# Shaping a nanobody against ribosomal protein uL22

The starting design is a 125-residue nanobody that sits against a helix of its target, the large ribosomal subunit protein uL22 from Actinomycetota. Every structure and binding outcome here comes from computation, and none has been measured.

Target sequence: MRSRKPARPQATAKFVRVSARKARLVADLIRGKSVPEAQAILAFSTRAAAEPVRKVLESAMANADHNAGLDVRELYLTRVTIDEGPTMRRFRPRAQGRASRINKRTCHITIGLGPYGSEAGGRA

Starting nanobody: QVQLQESGGGLVQAGGSLRLSCAASGRLSDYYMIGWFRKAPGKEREFVAAIQVTKGPLYYADSVKGRFAFSRDNAKNTVYLQMNSLKPEDTAVYYCVARPKPTGGVNNRGDIIYWGQGTQVTVSS

Structure prediction before any mutation:
Amino acid sequence: MRSRKPARPQATAKFVRVSARKARLVADLIRGKSVPEAQAILAFSTRAAAEPVRKVLESAMANADHNAGLDVRELYLTRVTIDEGPTMRRFRPRAQGRASRINKRTCHITIGLGPYGSEAGGRA
Amino acid sequence: QVQLQESGGGLVQAGGSLRLSCAASGRLSDYYMIGWFRKAPGKEREFVAAIQVTKGPLYYADSVKGRFAFSRDNAKNTVYLQMNSLKPEDTAVYYCVARPKPTGGVNNRGDIIYWGQGTQVTVSS
Repeated sequence: MRSRKPARPQATAKFVRVSARKARLVADLIRGKSVPEAQAILAFSTRAAAEPVRKVLESAMANADHNAGLDVRELYLTRVTIDEGPTMRRFRPRAQGRASRINKRTCHITIGLGPYGSEAGGRA
Repeated sequence: QVQLQESGGGLVQAGGSLRLSCAASGRLSDYYMIGWFRKAPGKEREFVAAIQVTKGPLYYADSVKGRFAFSRDNAKNTVYLQMNSLKPEDTAVYYCVARPKPTGGVNNRGDIIYWGQGTQVTVSS
């Protein structure tokens, strides 16, 4: 089957109201884990960023189920990336080393799923 | 305040079995998630098994899938981890871990996780 599209199901949330740094702390815990293990890690995480990451994982799982009837419990988080998004408020270039209440950082969260060792299937 | 009391650890030979228990304060229905983590010397804490209390699915780490079985007794507010076919690499302190349900419509609940005291499991070869 020639797919126009990624060889693996994925989901992205854009403009998430959490900094990329905070989201990466959560992403690092789940990268490469099986879907069931990642779900448990996110459920026990103390980080606020765990909720939006969990929602992206759930979206990717729904896409995998819809896409080919894949058993999501056998899939792994083969891609977990966090991209910095725009700052939603005007900068205050004044305060040295201290952003302040003016800046509302955002990020974009991407999770891709695939079988264990699906590097060939997940690379384009 | 959440309190978790583990029991059932001990020394067992490879291939043997143990059953861990965790008695949780309050009712199990007061928790979003409850489960088990373990810590071996020189290693980071590792997820073992858990249940989403309301939604019901069980989760297992790949390393224990098929060997460990999670169960619960709602009347005793206790969860169990039946550990079969134990291997020396299962040697660790096992912790009951719980996340209580959010107390309202607030979206940011990531700071409330409770850990038990731990129970030692040692698997000799």

Residues are numbered sequentially along each chain, not by an antibody scheme. The target's Phe44 is surrounded by the binder's Met33 (CDR1), Phe37 (framework), Ala50 (CDR2), and Val97 and Ile113 (CDR3). Met33 also meets target Ala40 and Ala43, while Ile113 reaches target Thr46 in the adjoining loop. Along the helix, binder Phe47 rests against target Glu37 and Ala40, and binder Tyr59 against target Pro36 and Ala40. Binder Arg99 hydrogen-bonds to the backbone of target Ala43.

Each variant carries substitutions in the binder and is compared with the incumbent, the best design up to that point.

## 1. Asn108→Asp

After Asn108→Asp, does the binder bind the target more or less avidly?

Prediction: Apparently neither; binding looks unchanged. This CDR3 position has no lasting contact with the target as either the amide or the acid, so the added negative charge probably has little to act on. The starting design remains the incumbent.

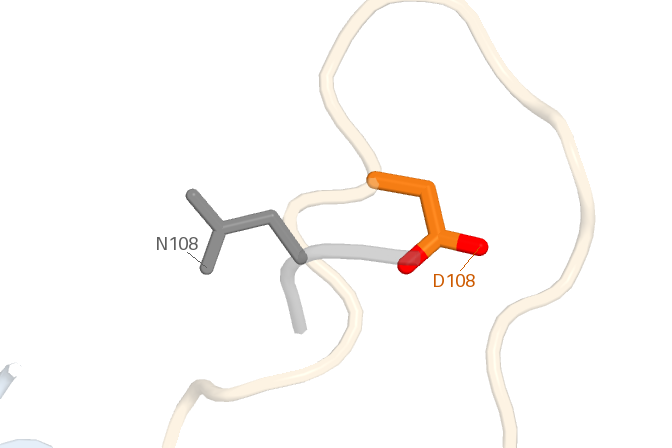
Asn108→Asp, with the old binder laid onto the new pose, the old side chain gray and the new one orange; target residues, blue in these close-ups, are too distant to appear. Each close-up shows one of several predicted models, with close polar atoms joined by dashes; the text counts only contacts that most of the models share.

## 2. Gly35→Tyr and Ile113→Val

Is the variant with Gly35→Tyr and Ile113→Val predicted to strengthen or weaken binding?

Prediction: Weaken it. In the incumbent, Gly35 of CDR1 just grazes target Phe44, and Ile113 lies against Phe44 and Thr46. The variant cannot be placed reliably on the target. A tyrosine ring where there was no side chain could crowd Phe44, but the two substitutions cannot be separated here. Neither is kept.

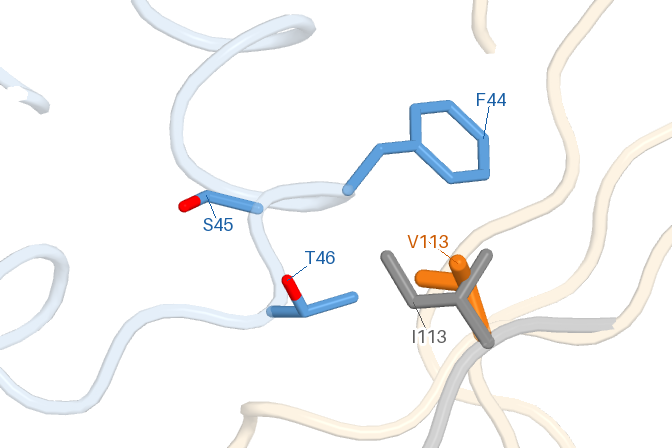
Ile113→Val, with the variant laid onto the earlier pose beside target Phe44, Ser45 and Thr46.

## 3. Val97→Trp

Suppose Val97→Trp were present. Would the nanobody become a poorer binder?

Prediction: Yes, a poorer one. Val97 offers target Phe44 a compact, nonpolar surface, and with tryptophan there no dependable binding pose emerges. The large indole plausibly takes up room that the target's own ring needs. Val97 stays.

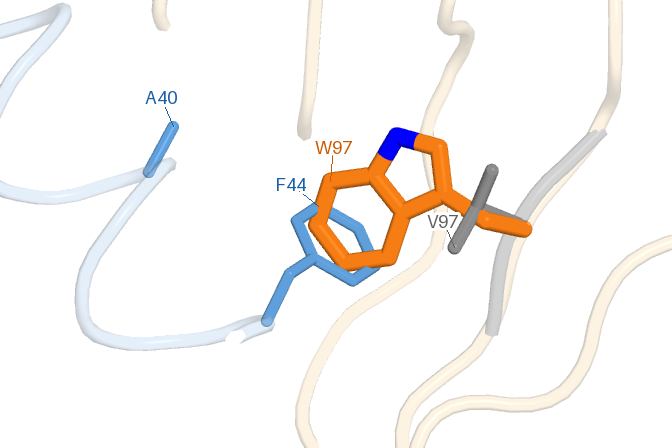
Val97→Trp, with the variant laid onto the earlier pose near target Ala40 and Phe44.

## 4. Ile113→Asp

What is the expected binding consequence of Ile113→Asp?

Prediction: Decline. The isoleucine covers part of target Phe44 and Thr46, whereas the aspartate variant's position on the target is uncertain. A carboxylate is costly to strip of water and a poor partner for a phenyl ring, which suggests that this position needs a nonpolar side chain. The substitution is dropped.

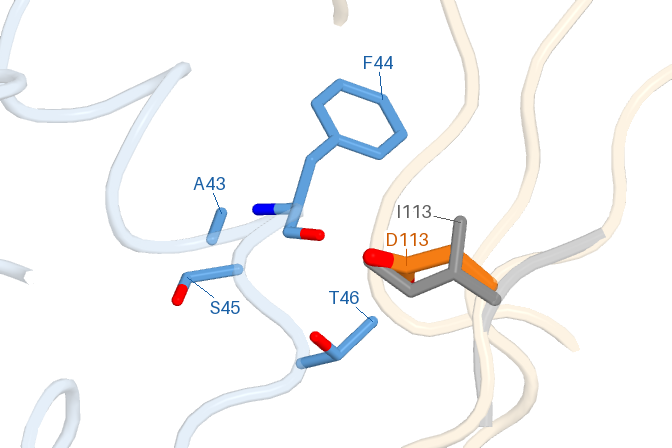
Ile113→Asp, with the variant laid onto the earlier pose by target Ala43, Phe44, Ser45 and Thr46.

## 5. Tyr59→Phe and Asp111→Asn

After Tyr59→Phe and Asp111→Asn, is the target bound more or less avidly?

Prediction: More avidly, it seems. Phe59 retains the tyrosine's contacts with target Pro36 and Ala40 and adds Gln39. In CDR3, Asp111 had no persistent contact, while Asn111 brushes target Thr46. Elsewhere, binder Met33 loses touch with target Ala40.

Shedding the hydroxyl may let the ring settle against the helix, and shedding a charge may ease the approach to Thr46. Either could account for the gain. Both are carried forward in the new incumbent.

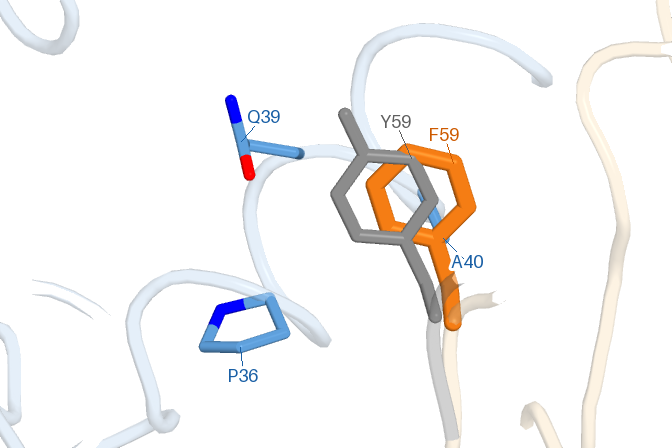
Tyr59→Phe with target Pro36, Gln39 and Ala40.

## 6. Met33→Gly

Is the Met33→Gly variant predicted to strengthen or weaken binding?

Prediction: Weaken it, by a large margin. The incumbent's Met33 lies across target Ala43 and Phe44, and the glycine variant has no trustworthy pose. Removing the side chain presumably leaves a gap over this nonpolar patch, and may also loosen CDR1. The incumbent stands.

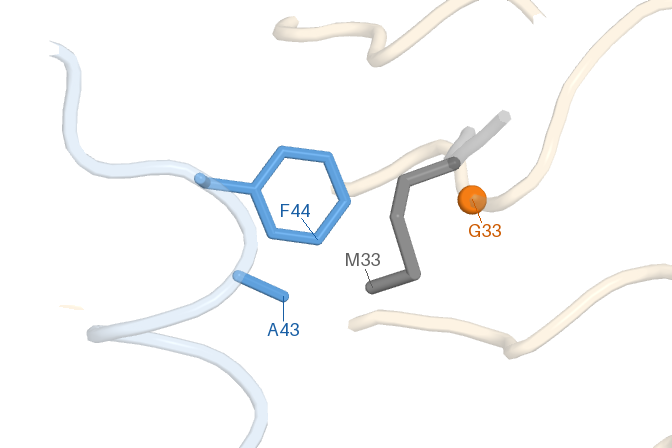
Met33→Gly with target Ala43 and Phe44.

## 7. Ala50→Pro and Val97→Ala

Suppose Ala50→Pro and Val97→Ala were present. Would this be a poorer binder?

Prediction: Yes, a much poorer one. Both original residues line the space holding target Phe44, and the variant does not dock convincingly. Proline removes a backbone hydrogen-bond donor and could distort the start of CDR2, while alanine offers less surface than valine. Their shares of the loss are unknown, and both are discarded.

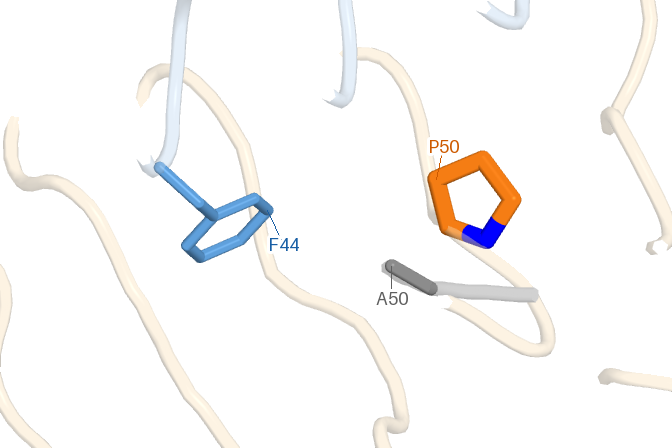
Ala50→Pro with target Phe44.

## 8. Asn111→Tyr

What verdict describes the expected effect of Asn111→Tyr on binding?

Prediction: Decline. Asn111 makes only glancing contact with target Thr46, yet tyrosine here leaves the pose in doubt. So light a contact does not explain the loss, although a bulky ring might disturb the shape of CDR3. Asn111 is retained.

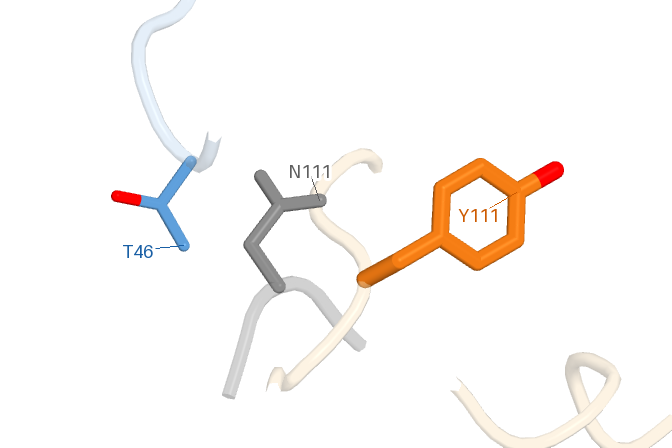
Asn111→Tyr with target Thr46.

## 9. Ala50→Gly and Val97→Ile

After Ala50→Gly and Val97→Ile, does the nanobody bind more or less avidly?

Prediction: Far less avidly, it seems. Ala50 and Val97 both touch target Phe44 in the incumbent, but no reliable arrangement is found for the variant. One position loses a carbon and the other gains one, so total bulk is unchanged. The pocket may depend on exactly where that bulk sits, or the glycine may make it too flexible. Neither substitution is adopted.

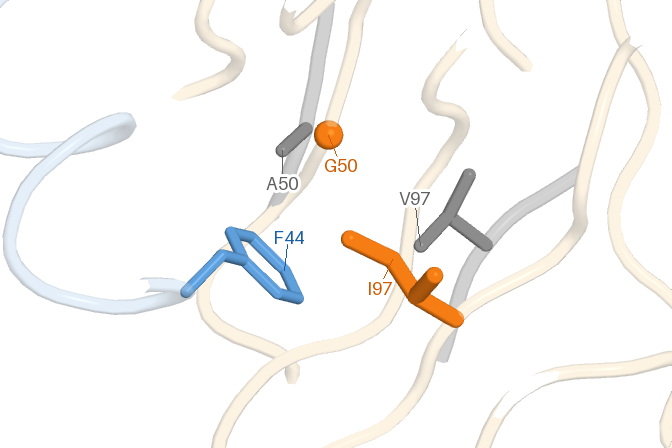
Ala50→Gly and Val97→Ile with target Phe44.

## 10. Met33→Trp

Is the Met33→Trp variant predicted to strengthen or weaken binding?

Prediction: Strengthen it. Trp33 keeps the methionine's contacts with target Ala43 and Phe44 and regains the one with Ala40. The two small alanines leave a shallow nonpolar surface that a broad indole can cover. Together with the loss seen for glycine, this suggests that position 33 rewards hydrophobic area. This variant becomes the incumbent.

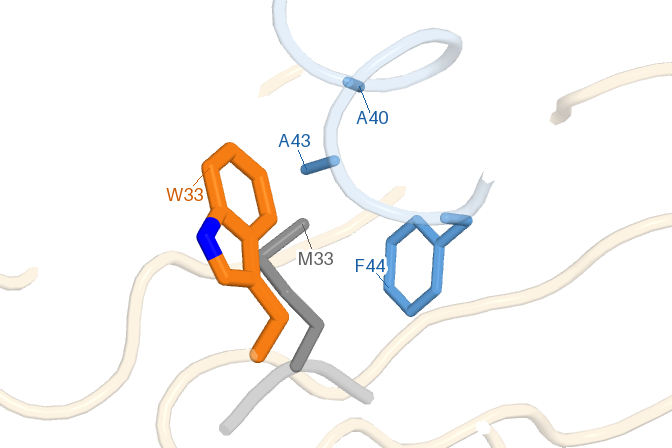
Met33→Trp with target Ala40, Ala43 and Phe44.

## 11. Leu58→Phe

Suppose Leu58→Phe were present. Would the nanobody bind more poorly?

Prediction: Yes, more poorly. Neither side chain at this CDR2 position holds a contact with the target. However, the variant loses a contact that the incumbent makes between binder Phe47 and target Ile41. The effect may therefore be indirect, through a shift in how the binder sits on the helix. Leu58 stays.

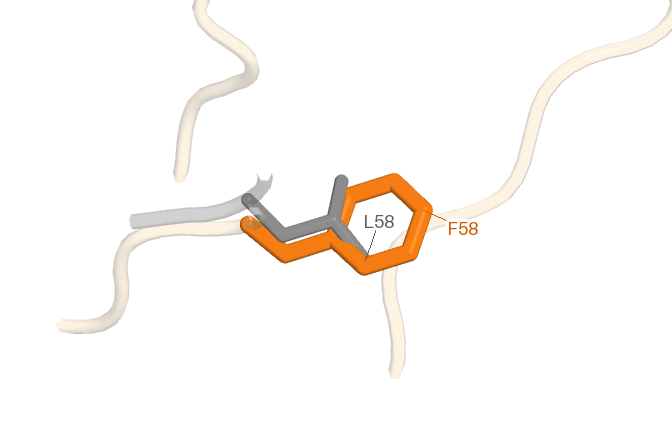
Leu58→Phe, with no target residue near enough to be drawn.

## 12. Phe59→Gln

What is the expected binding consequence of Phe59→Gln?

Prediction: Decline, and a steep one. Phe59 rests against target Pro36, Gln39 and Ala40, while the glutamine variant cannot be positioned with confidence. A flexible, polar amide is probably a poor replacement for a flat ring against proline and alanine. The incumbent is unchanged.

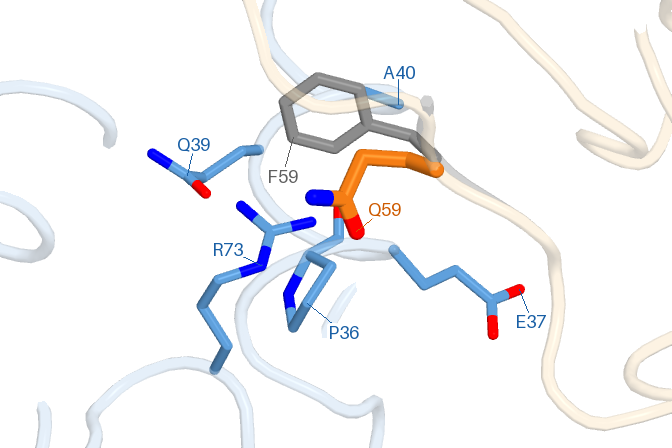
Phe59→Gln, with the variant laid onto the earlier pose near target Pro36, Glu37, Gln39, Ala40 and Arg73.

## 13. Ala50→Val and Leu58→Phe

After Ala50→Val and Leu58→Phe, is the target bound more or less avidly?

Prediction: Much less avidly, it seems. In the incumbent, Ala50 meets target Phe44 and Leu58 has no regular contact. The variant has no credible pose. Leu58→Phe alone produced a smaller predicted loss, so the valine probably adds a cost, perhaps because its branched side chain crowds Phe44. Both substitutions are set aside.

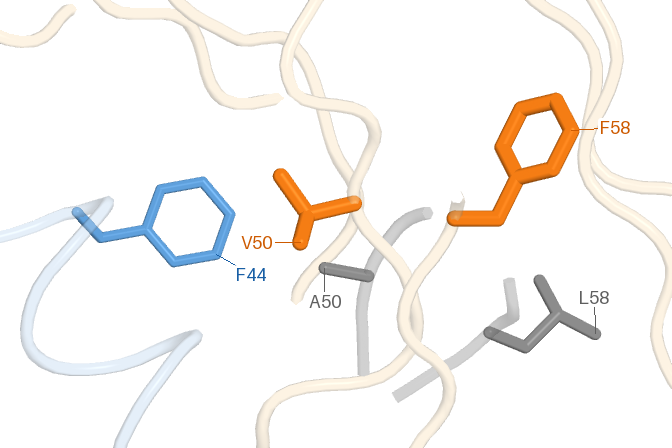
Ala50→Val and Leu58→Phe with target Phe44.

## 14. Phe59→Met and Arg99→Gln

Is the variant with Phe59→Met and Arg99→Gln predicted to strengthen or weaken binding?

Prediction: Weaken it greatly. The substitutions affect two separate holds on the target: the ring against Pro36, Gln39 and Ala40, and the hydrogen bond to the Ala43 backbone. The resulting pose is too uncertain to interpret. Methionine lacks the ring's flat face, and glutamine is shorter than arginine and uncharged, so either could be responsible. Neither is carried forward.

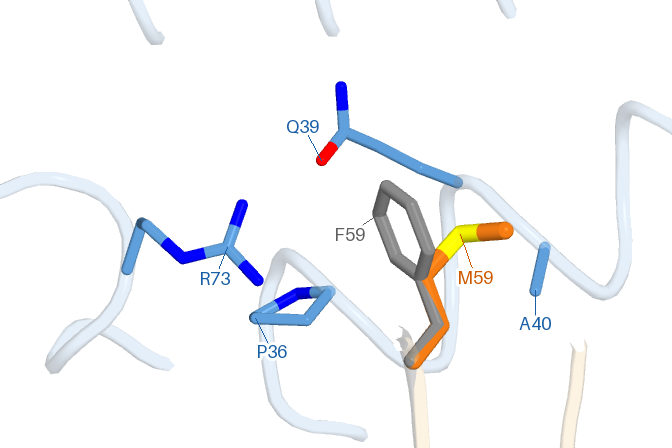
Phe59→Met, with the variant laid onto the earlier pose near target Pro36, Gln39, Ala40 and Arg73.

## 15. Arg99→Lys and Ile113→Val

Suppose Arg99→Lys and Ile113→Val were present. Would this be a poorer binder?

Prediction: No, a better one. Lys99 preserves the hydrogen bond to the backbone of target Ala43, and Val113 still meets target Phe44 and Thr46. Because the partners are the same, the contacts do not explain the gain, and neither substitution can be credited alone. Both keep their chemistry in a smaller side chain, one positive and one nonpolar.

Valine's acceptance here also makes Gly35→Tyr the likelier cause of the loss in variant 2, although the surrounding sequence has since changed. Lys99 and Val113 enter the incumbent.

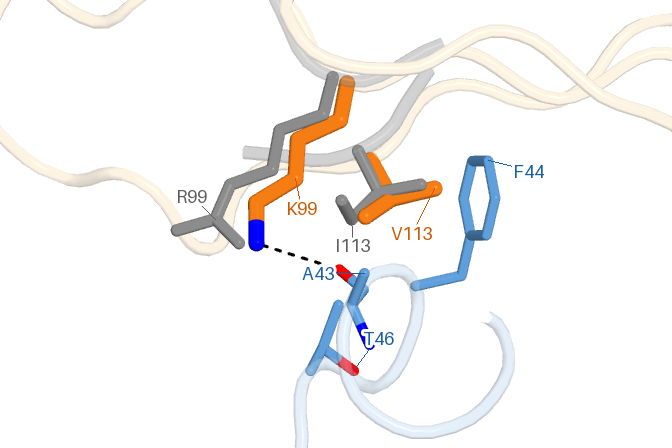
Arg99→Lys and Ile113→Val with target Ala43, Phe44 and Thr46.

## 16. Gln52→Lys and Pro57→Ile

What verdict describes the expected effect of Gln52→Lys and Pro57→Ile on binding?

Prediction: None. Position 52 forms no stable contact as glutamine or lysine, and the faint contact between Pro57 and target Arg73 disappears with isoleucine. Binder Asp62 also loses a hydrogen bond to the backbone of target Ser34. These peripheral contacts may count for little, or their loss may be offset. The incumbent is kept.

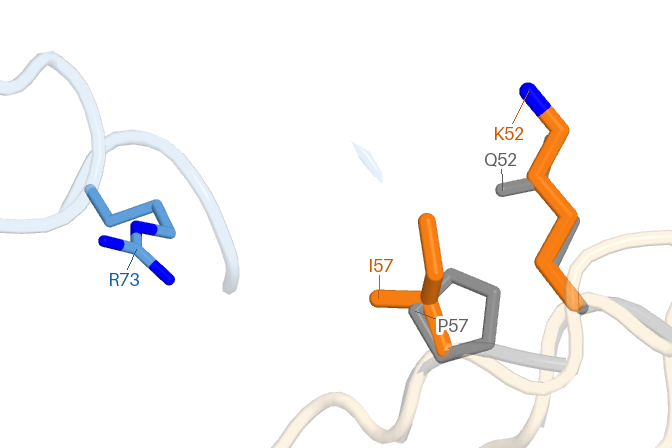
Gln52→Lys and Pro57→Ile with target Arg73.

## 17. Phe59→Trp

After Phe59→Trp, does the binder bind the target more or less avidly?

Prediction: Far less avidly, it seems. Phenylalanine fits against target Pro36, Gln39 and Ala40, but the tryptophan variant finds no convincing pose. Being aromatic is apparently not enough, and the fused rings may be too wide for this part of the helix. Phe59 stays.

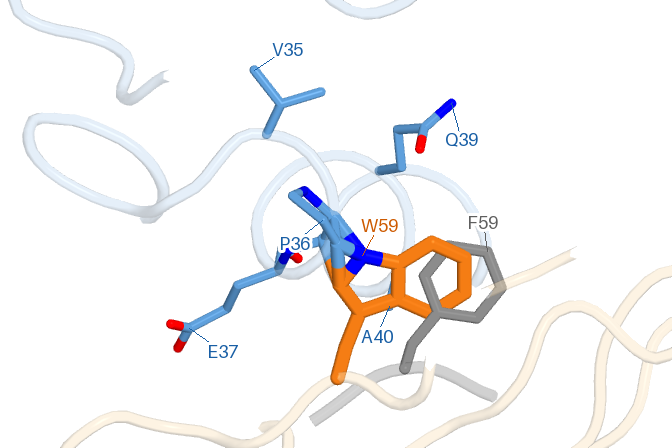
Phe59→Trp with target Val35, Pro36, Glu37, Gln39 and Ala40.

## What this target wants from a binder

The best design overall is variant 15, which carries Met33→Trp, Tyr59→Phe, Arg99→Lys, Asp111→Asn and Ile113→Val. Its interface is modelled with confidence, and it is predicted to bind far better than the starting design.

Final nanobody: QVQLQESGGGLVQAGGSLRLSCAASGRLSDYYWIGWFRKAPGKEREFVAAIQVTKGPLFYADSVKGRFAFSRDNAKNTVYLQMNSLKPEDTAVYYCVAKPKPTGGVNNRGNIVYWGQGTQVTVSS

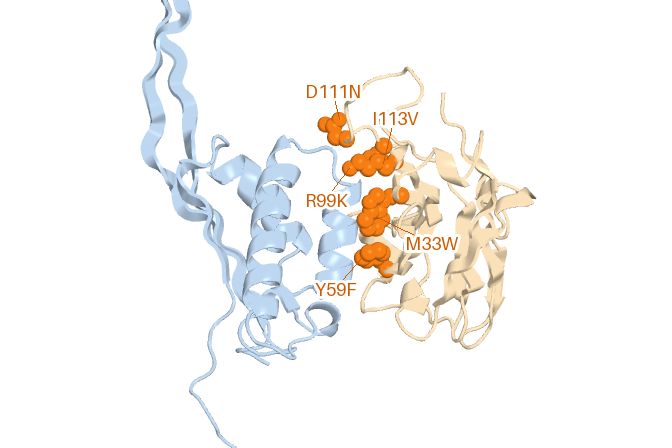
The whole final complex, with the target pale blue, the binder pale orange and the side chains that differ from the start as orange spheres.

The predictions favor a close-fitting nonpolar pocket for target Phe44, built from binder Trp33, Phe37, Ala50, Val97 and Val113. Position 33 does best with a broad side chain that also covers target Ala40 and Ala43. Ala50 and Val97 appear best left alone: every variant that altered them fared worse, though most carried two substitutions. Position 113 suits a branched, nonpolar residue.

Along the helix, the predictions favor a six-membered aromatic ring at binder position 59, with phenylalanine in the best design. Binder Phe47 adds contacts with target Glu37, Ala40 and Ile41. The polar contacts come from binder Lys99, a long, positive donor to the target's Ala43 backbone, and binder Asp62, which hydrogen-bonds to target Ser34. Asp62 also makes a backbone hydrogen bond with target Glu37, despite their like charges lying close together.

The predictions argue against glycine at binder position 33, aspartate at 113, tryptophan at 97, and glutamine or tryptophan at 59. They also discourage phenylalanine at 58 and tyrosine at 111, where the original side chains hardly meet the target, if at all. Added bulk looks useful only where the target offers a surface for it to cover.